# A helical minibinder against the B5 domain of phenylalanine–tRNA ligase

The starting design was an 87-residue minibinder with two helices, and it had no reliably predicted placement on its target, the B5 domain of the phenylalanine–tRNA ligase beta subunit from Bifidobacterium longum. All structures and binding effects described here came from computational prediction, with none measured in a laboratory.

Target sequence: PRAKAIHFKASEVARVAGLDVDINRISDILTDIGCTVAGGGNGEFAVTAPSWRPDLNEPCDLVEEIARLVGYDQIPI

Starting binder sequence: MSNEEILALLEFKLRMARRDYRKFLRELKKTERALKKALKSGASKERIADLKEDIRLQKKLLRKLMRHIKRMEAAIKKVEAKIAAES

A model of the two together, with the target as the first chain:
Amino acid sequence: PRAKAIHFKASEVARVAGLDVDINRISDILTDIGCTVAGGGNGEFAVTAPSWRPDLNEPCDLVEEIARLVGYDQIPI
Amino acid sequence: MSNEEILALLEFKLRMARRDYRKFLRELKKTERALKKALKSGASKERIADLKEDIRLQKKLLRKLMRHIKRMEAAIKKVEAKIAAES
């Protein structure tokens, strides 16, 4: 069964996680983890989680995934 | 931040990345079992295609995560060398 779309604002990433991540990077990350991403040109997305991620239900869950993947890219050296 | 503090942070990040890798590997195995079952049960072509696409995406995620793990491992070796040079 398909999950319902999560209505997600790019501004939530900055508000919740304190991260400045551009819209294209947000879209790429969500797609990489298996989500179907619609919209985004105006900073608003409709995001459908993959069936193997029942833990992704709310915008804060998406922010958490984005922060996690961004953190893996940030190597201090 | 001292080199010792950087090392501790990198080691923490590496443990978390390895934990995530194991978690996503388990999810891939679940999806692979689901595909095998669907094939045996004669599930619709649409269901089989969806499962195959899920597997493709799951493998892509695992490859990306492994690249991050390798980058962290290399960074740790560099910081360890810096600490050794300081002593």
């Amino acid at each position: 069964p398909r999950a319902k779309a999560i209505h997600f604002k790019a501004s939530e990433v900055a508000r919740v996680a304190g991260l400045d991540v551009d819209i294209n990077r947000i879209s790429d990350i969500l797609t990489d983890i298996g989500c179907t991403v619609a919209g985004g040109g105006n900073g608003e997305f409709a995001v459908t989680a993959p069936s193997w991620r029942p833990d992704l239900n709310e915008p804060c869950d998406l922010v958490e995934e984005i922060a996690r993947l961004v953190g893996y890219d940030q190597i201090p050296i | 931040m001292s080199n010792e503090e950087i090392l501790a942070l990198l080691e923490f990040k590496l443990r978390m990345a390895r934990r995530d890798y194991r978690k996503f590997l388990r999810e891939l195995k679940k999806t692979e079992r689901a595909l095998k079952k669907a094939l045996k049960s004669g599930a619709s072509k649409e269901r089989i295609a969806d499962l195959k696409e899920d597997i493709r995406l799951q493998k892509k995620l695992l490859r990306k995560l492994m690249r991050h793990i390798k980058r962290m491992e290399a960074a740790i070796k560099k910081v360890e060398a810096k600490i050794a040079a300081e002593s």

Each variant was built on the best design so far, the incumbent, and compared with it. Residues belong to the binder unless identified as the target's.

## The middle of the two helices

The first variant carried D20F, replacing an aspartate on helix 1 that had no assignable partners. The substitution was predicted to weaken binding. The binder's placement remained uncertain, so no contact could explain the loss.

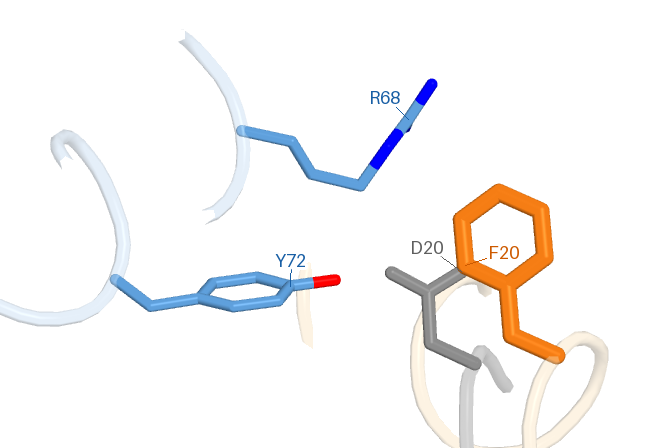
D20F is shown near target R68 and Y72, with the old side chain in gray, the new one in orange and target residues in blue. These views use one predicted model apiece and draw its polar contacts as dashes; the text follows the consensus of the predictions, so the two can differ.

The next combined I6K and D20L on helix 1 with Q58W on helix 2, again at positions with no known contacts. Following these substitutions, the binder was expected to bind more weakly. It still lacked a dependable pose, and the cause was unclear.

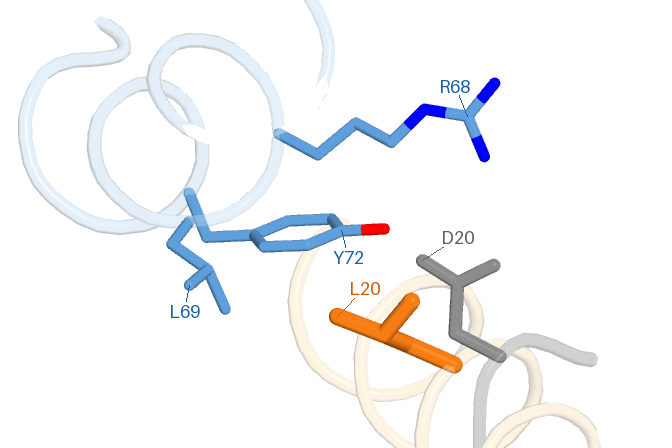
D20L is shown near target R68, L69 and Y72.

K13Y, D54F and L61Y put aromatic rings in place of two charged residues and a leucine. Modelled binding suffered, with no settled interface to suggest why.

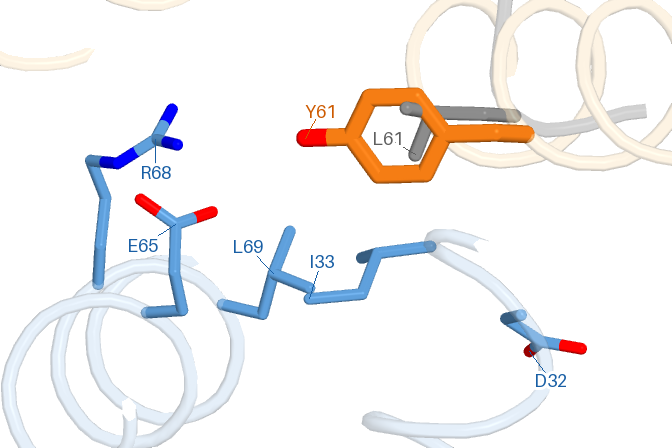
L61Y is shown near target D32, I33, E65, R68 and L69.

F24W enlarged a ring on helix 1, while Q58V and L61N rearranged the polar and nonpolar surface of helix 2. For this variant, predicted affinity stayed about level. The pose was still unresolved, and the starting design remained the incumbent.

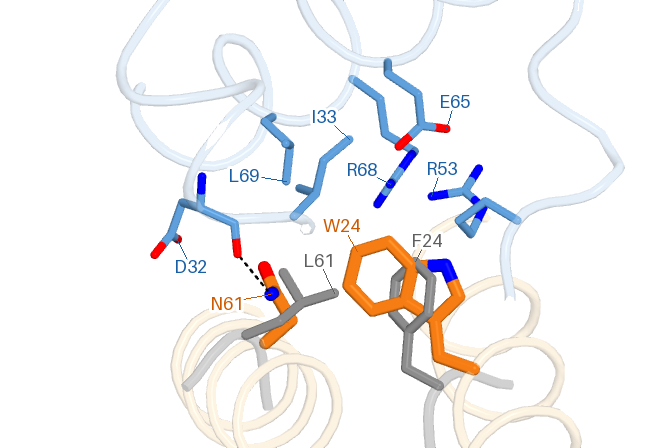
L61N and F24W are shown with target D32, I33, R53, E65, R68 and L69.

K64V exchanged a long, charged side chain on helix 2 for a short, branched hydrophobic one. It greatly strengthened predicted binding, and the variant became the incumbent. The binder now took a defined position, with V64 against target D32. Although lysine might seem the natural partner for an aspartate, a compact side chain probably let the helix lie closer to this surface.

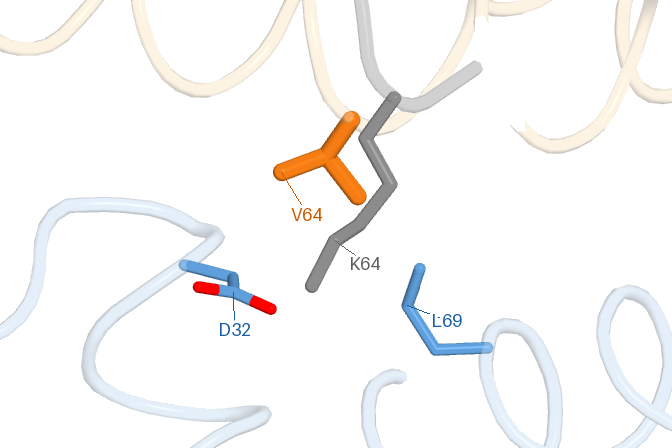
K64V is shown near target D32 and L69.

## Helix 2 opposite target D32, I33 and G34

L57Q and V64I altered residues that rested on target G34 and D32, respectively. Following the pair, the binder was predicted to bind more weakly. Both new side chains kept those partners, but helix 1 lost packing against target Y72 and P76, and R19 approached the like-charged target R68. Either substitution may have shifted the whole binder.

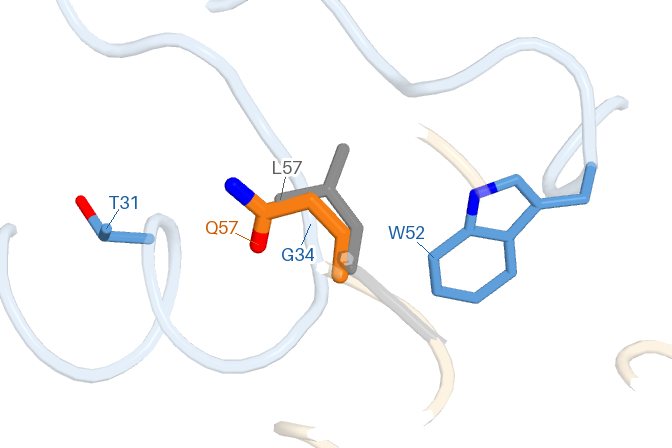
L57Q is shown near target T31, G34 and W52.

K60Y replaced a lysine that grazed target T31 and D32, and L61K replaced a leucine seated against target I33 and W52. Computed binding suffered severely. The binder could no longer be placed with confidence, plausibly because a charge had entered a hydrophobic contact, although the tyrosine could have contributed.

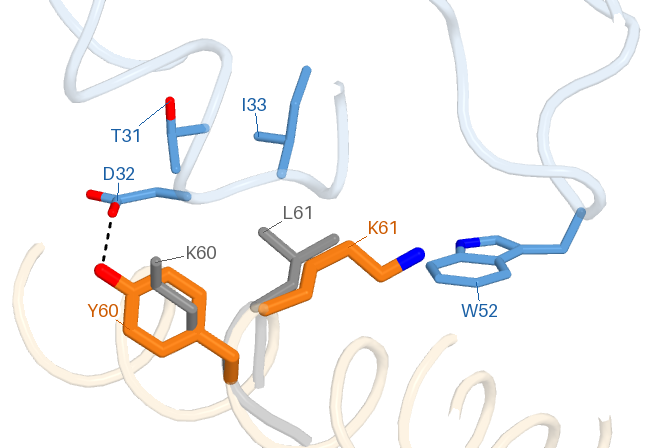
L61K and K60Y are shown with target T31, D32, I33 and W52.

L61R changed only that leucine beside target I33 and W52. Predicted affinity fell far below the incumbent's, and the defined pose was again lost. A positive side chain here was therefore enough to disrupt the model, probably because nonpolar neighbours cannot repay the cost of stripping water from a charge.

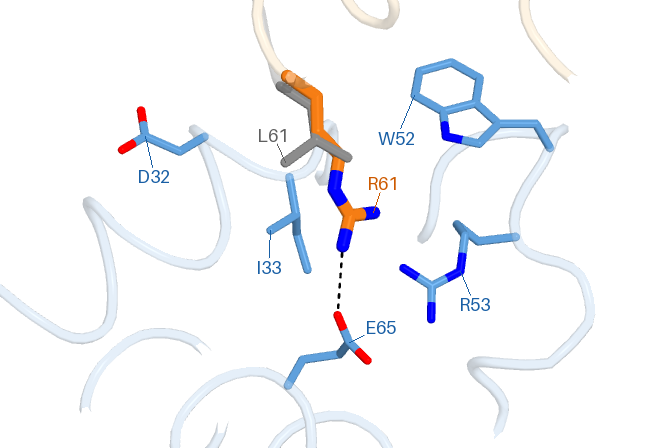
L61R is shown near target D32, I33, W52, R53 and E65.

## Around the target's aromatic rings

F24Q put an amide in place of a ring that lay against target W52 and R53. It left predicted binding essentially unchanged and was not retained. Q24 formed a hydrogen bond to target W52, and E27 and L57 gained contact with the same residue, while helix 1 lost packing on target Y72 and P76. The gains and losses may have cancelled.

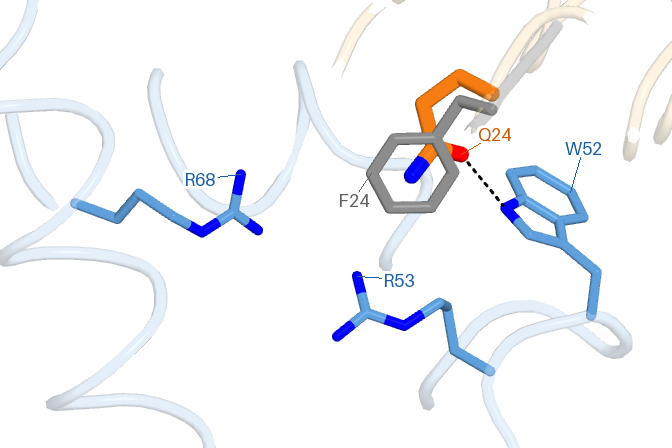
F24Q is shown near target W52, R53 and R68.

F24Q then appeared with M16F and L61F. M16 had met target Y72 through packing and a backbone hydrogen bond, while F24 and L61 had shared target W52. Following these substitutions, the binder was expected to bind slightly more weakly. F16 lay against target R68 and Y72, Q24 only brushed target W52, and F61 contacted target D32, I33 and L69. Losses elsewhere, including the hydrogen bond from K13 to the backbone of target Q74, may have outweighed the new packing.

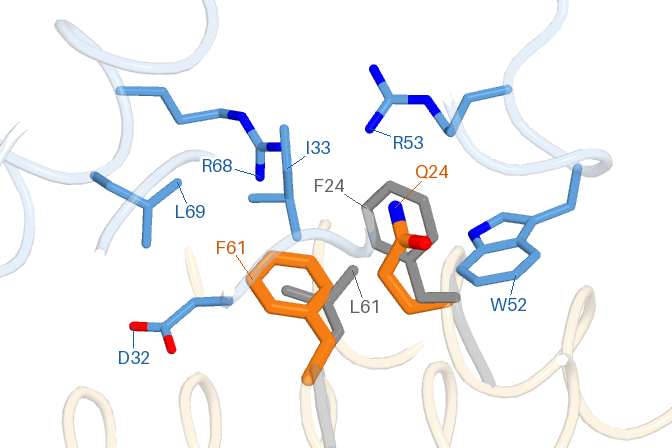
L61F and F24Q are shown with target D32, I33, W52, R53, R68 and L69.

Another variant joined M16F to E11K and H68I. E11 had no lasting partner, whereas H68 lay against target Y72 and D73. Modelled binding suffered. F16 kept only the backbone hydrogen bond to target Y72, and I68 touched that tyrosine but lost target D73. Packing by L10, L57 and L65 also disappeared, and K23 neared the positive target R53, suggesting a cost spread across the interface.

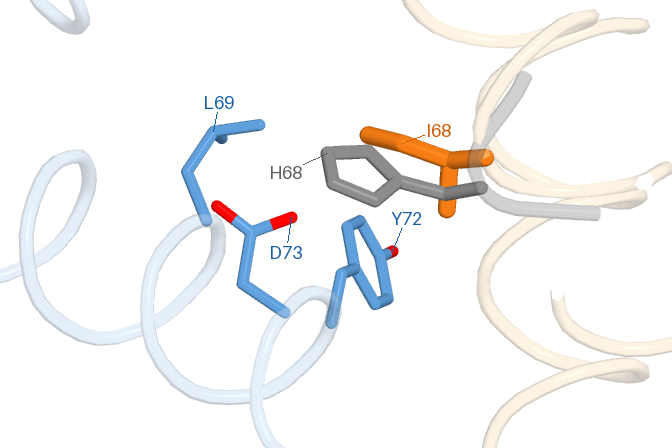
H68I is shown near target L69, Y72 and D73.

## Along the binding face of helix 2

R15K and E80K changed residues without steady target contacts, and L61Y changed the leucine on target I33 and W52. For this variant, predicted affinity fell. Y61 kept both partners, but M16 lost target Y72 and L10 lost target P76, despite new contacts from K13 and A17. The larger, more polar ring may have displaced the binder, though its effect was not isolated.

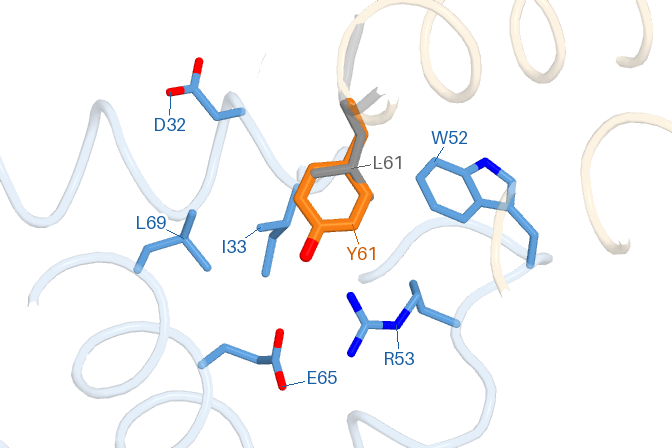
L61Y is shown near target D32, I33, W52, R53, E65 and L69.

L57K and K60H replaced the leucine on target G34 and the lysine that skimmed target T31 and D32. Together they strengthened predicted binding, and both were carried forward. K57 kept the packing and added hydrogen bonds to target T36 and the backbone of target G34. H60 packed against and hydrogen-bonded to target D32, while A17 gained a backbone hydrogen bond to target Y72. Hydrogen-bond donors appeared to suit this oxygen-rich patch, but neither substitution could be credited alone.

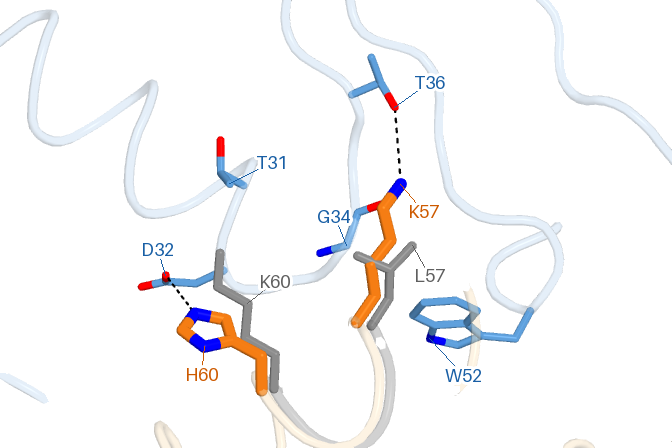
L57K and K60H are shown with target T31, D32, G34, T36 and W52.

F24I, H68K and K82R came next. F24 had rested on target W52 and R53, H68 on target Y72 and D73, and K82 had just reached target I77. Following these substitutions, the binder was predicted to bind slightly more strongly, and it became the incumbent. K68 packed against target L69 and Y72 and formed a salt bridge with target D73, while E27 gained contact with target W52. I24 and R82 made only glancing contacts, so the salt bridge was a plausible but unproven source of the gain.

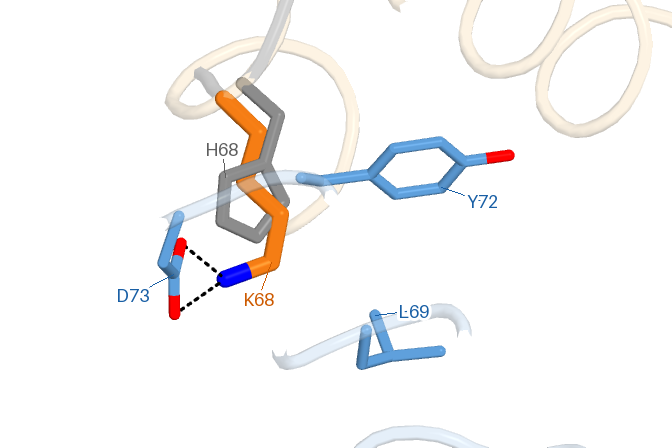
H68K is shown near target L69, Y72 and D73.

R26K altered a residue with no persistent partner, and M72L altered one that touched target Y72. Computed binding was about unaffected, and the incumbent stayed. L72 met target I75 instead, as did R71 and A75, while L10 lost target P76. One set of packing contacts seemed to have replaced another of similar value.

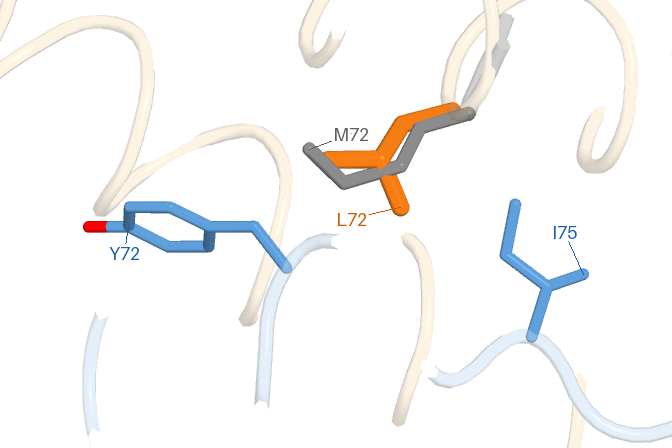
M72L is shown near target Y72 and I75.

## Position 57 and the target's loops

In the incumbent, K57 now lay against target G34 and W52, hydrogen-bonding to the glycine's backbone. K57N shortened it, and K68I replaced the salt-bridge partner of target D73. For this variant, predicted affinity fell. N57 retained only target W52, and I68 only target Y72. The lost polar interactions probably mattered more than the packing gained around target I75 and I77.

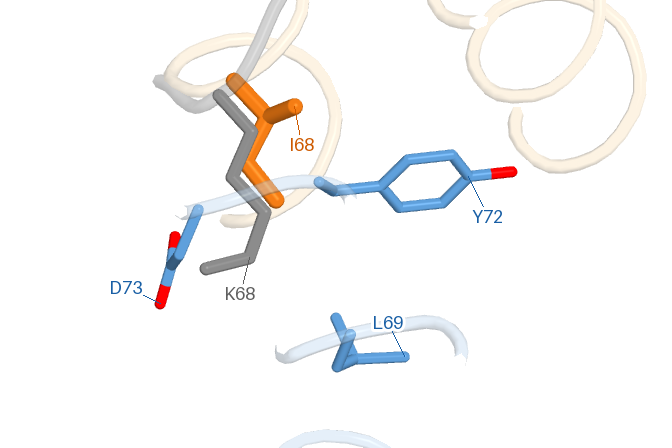
K68I is shown near target L69, Y72 and D73.

K57S shortened the same lysine further, and I6V trimmed a residue lying on target P76. The pair left predicted binding roughly unchanged and was not kept. V6 maintained its contact, S57 hydrogen-bonded to target W52, and L61 regained packing on that tryptophan as E27 lost it. Lysine thus appeared replaceable at position 57, perhaps because another hydrogen bond compensated.

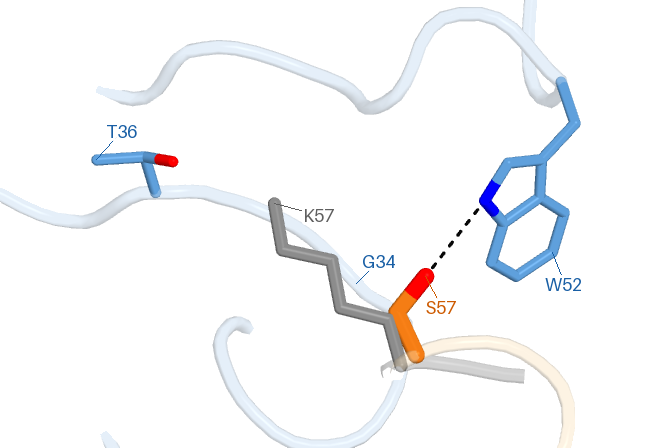
K57S is shown near target G34, T36 and W52.

K57Y alone replaced the lysine beside target G34 and W52 with an aromatic residue. Following this substitution, the binder was expected to bind slightly more weakly. Y57 touched target G34 without a hydrogen bond, and K13 and A17 lost their bonds to target Q74 and Y72. The rigid ring may have been less able to aim its donor at the loop.

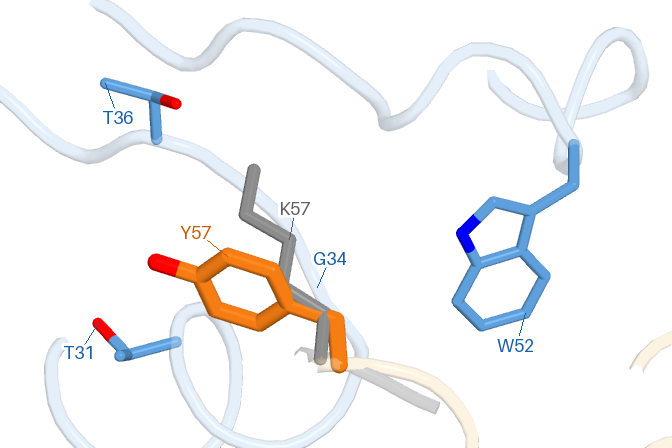
K57Y is shown near target T31, G34, T36 and W52.

## The interface as a whole

The best design overall carried F24I, L57K, K60H, K64V, H68K and K82R. Its interface was confidently modelled, and its predicted binding was far stronger than that of the starting design.

Final binder sequence: MSNEEILALLEFKLRMARRDYRKILRELKKTERALKKALKSGASKERIADLKEDIRKQKHLLRVLMRKIKRMEAAIKKVEARIAAES

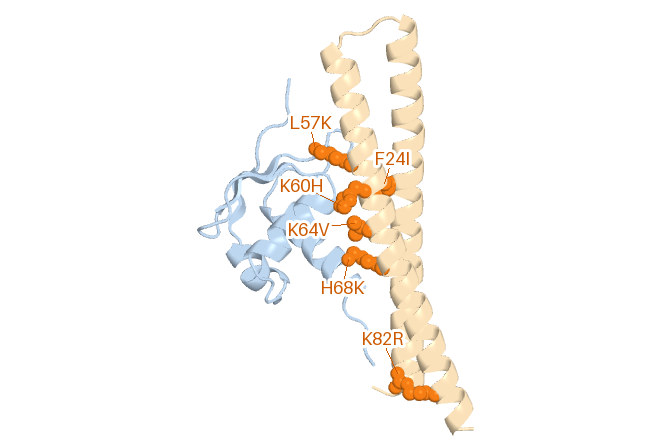
The final complex is shown with the target in pale blue, the binder in pale orange and side chains that differ from the start as orange spheres.

The predictions favored compact hydrophobic side chains at the centre of helix 2, with valine at position 64 against target D32 and leucine at 61 against target I33. These positions had the clearest evidence from single substitutions. Around them, combined substitutions favored polar groups: histidine at 60 for target D32, lysine at 68 for target D73, and a hydrogen-bonding residue such as lysine or serine at 57.

The rest of the modelled interface enclosed target Y72 with M16, A17, D20, L65, K68 and M72, and target W52 with E27, D54, K57 and Q58. I6 and L10 supplied nonpolar packing to the target's I75–P76 segment, K13 bonded to the backbone of target G71 and Q74, and R71 also paired with target D73. Position 24 tolerated varied side chains.

Above all, the predictions argued against a positive charge at 61 or lysine at 64. More tentatively, they disfavored aromatic rings at 16, 57 and 61, hydrophobic replacements for D20, and isoleucine at 68.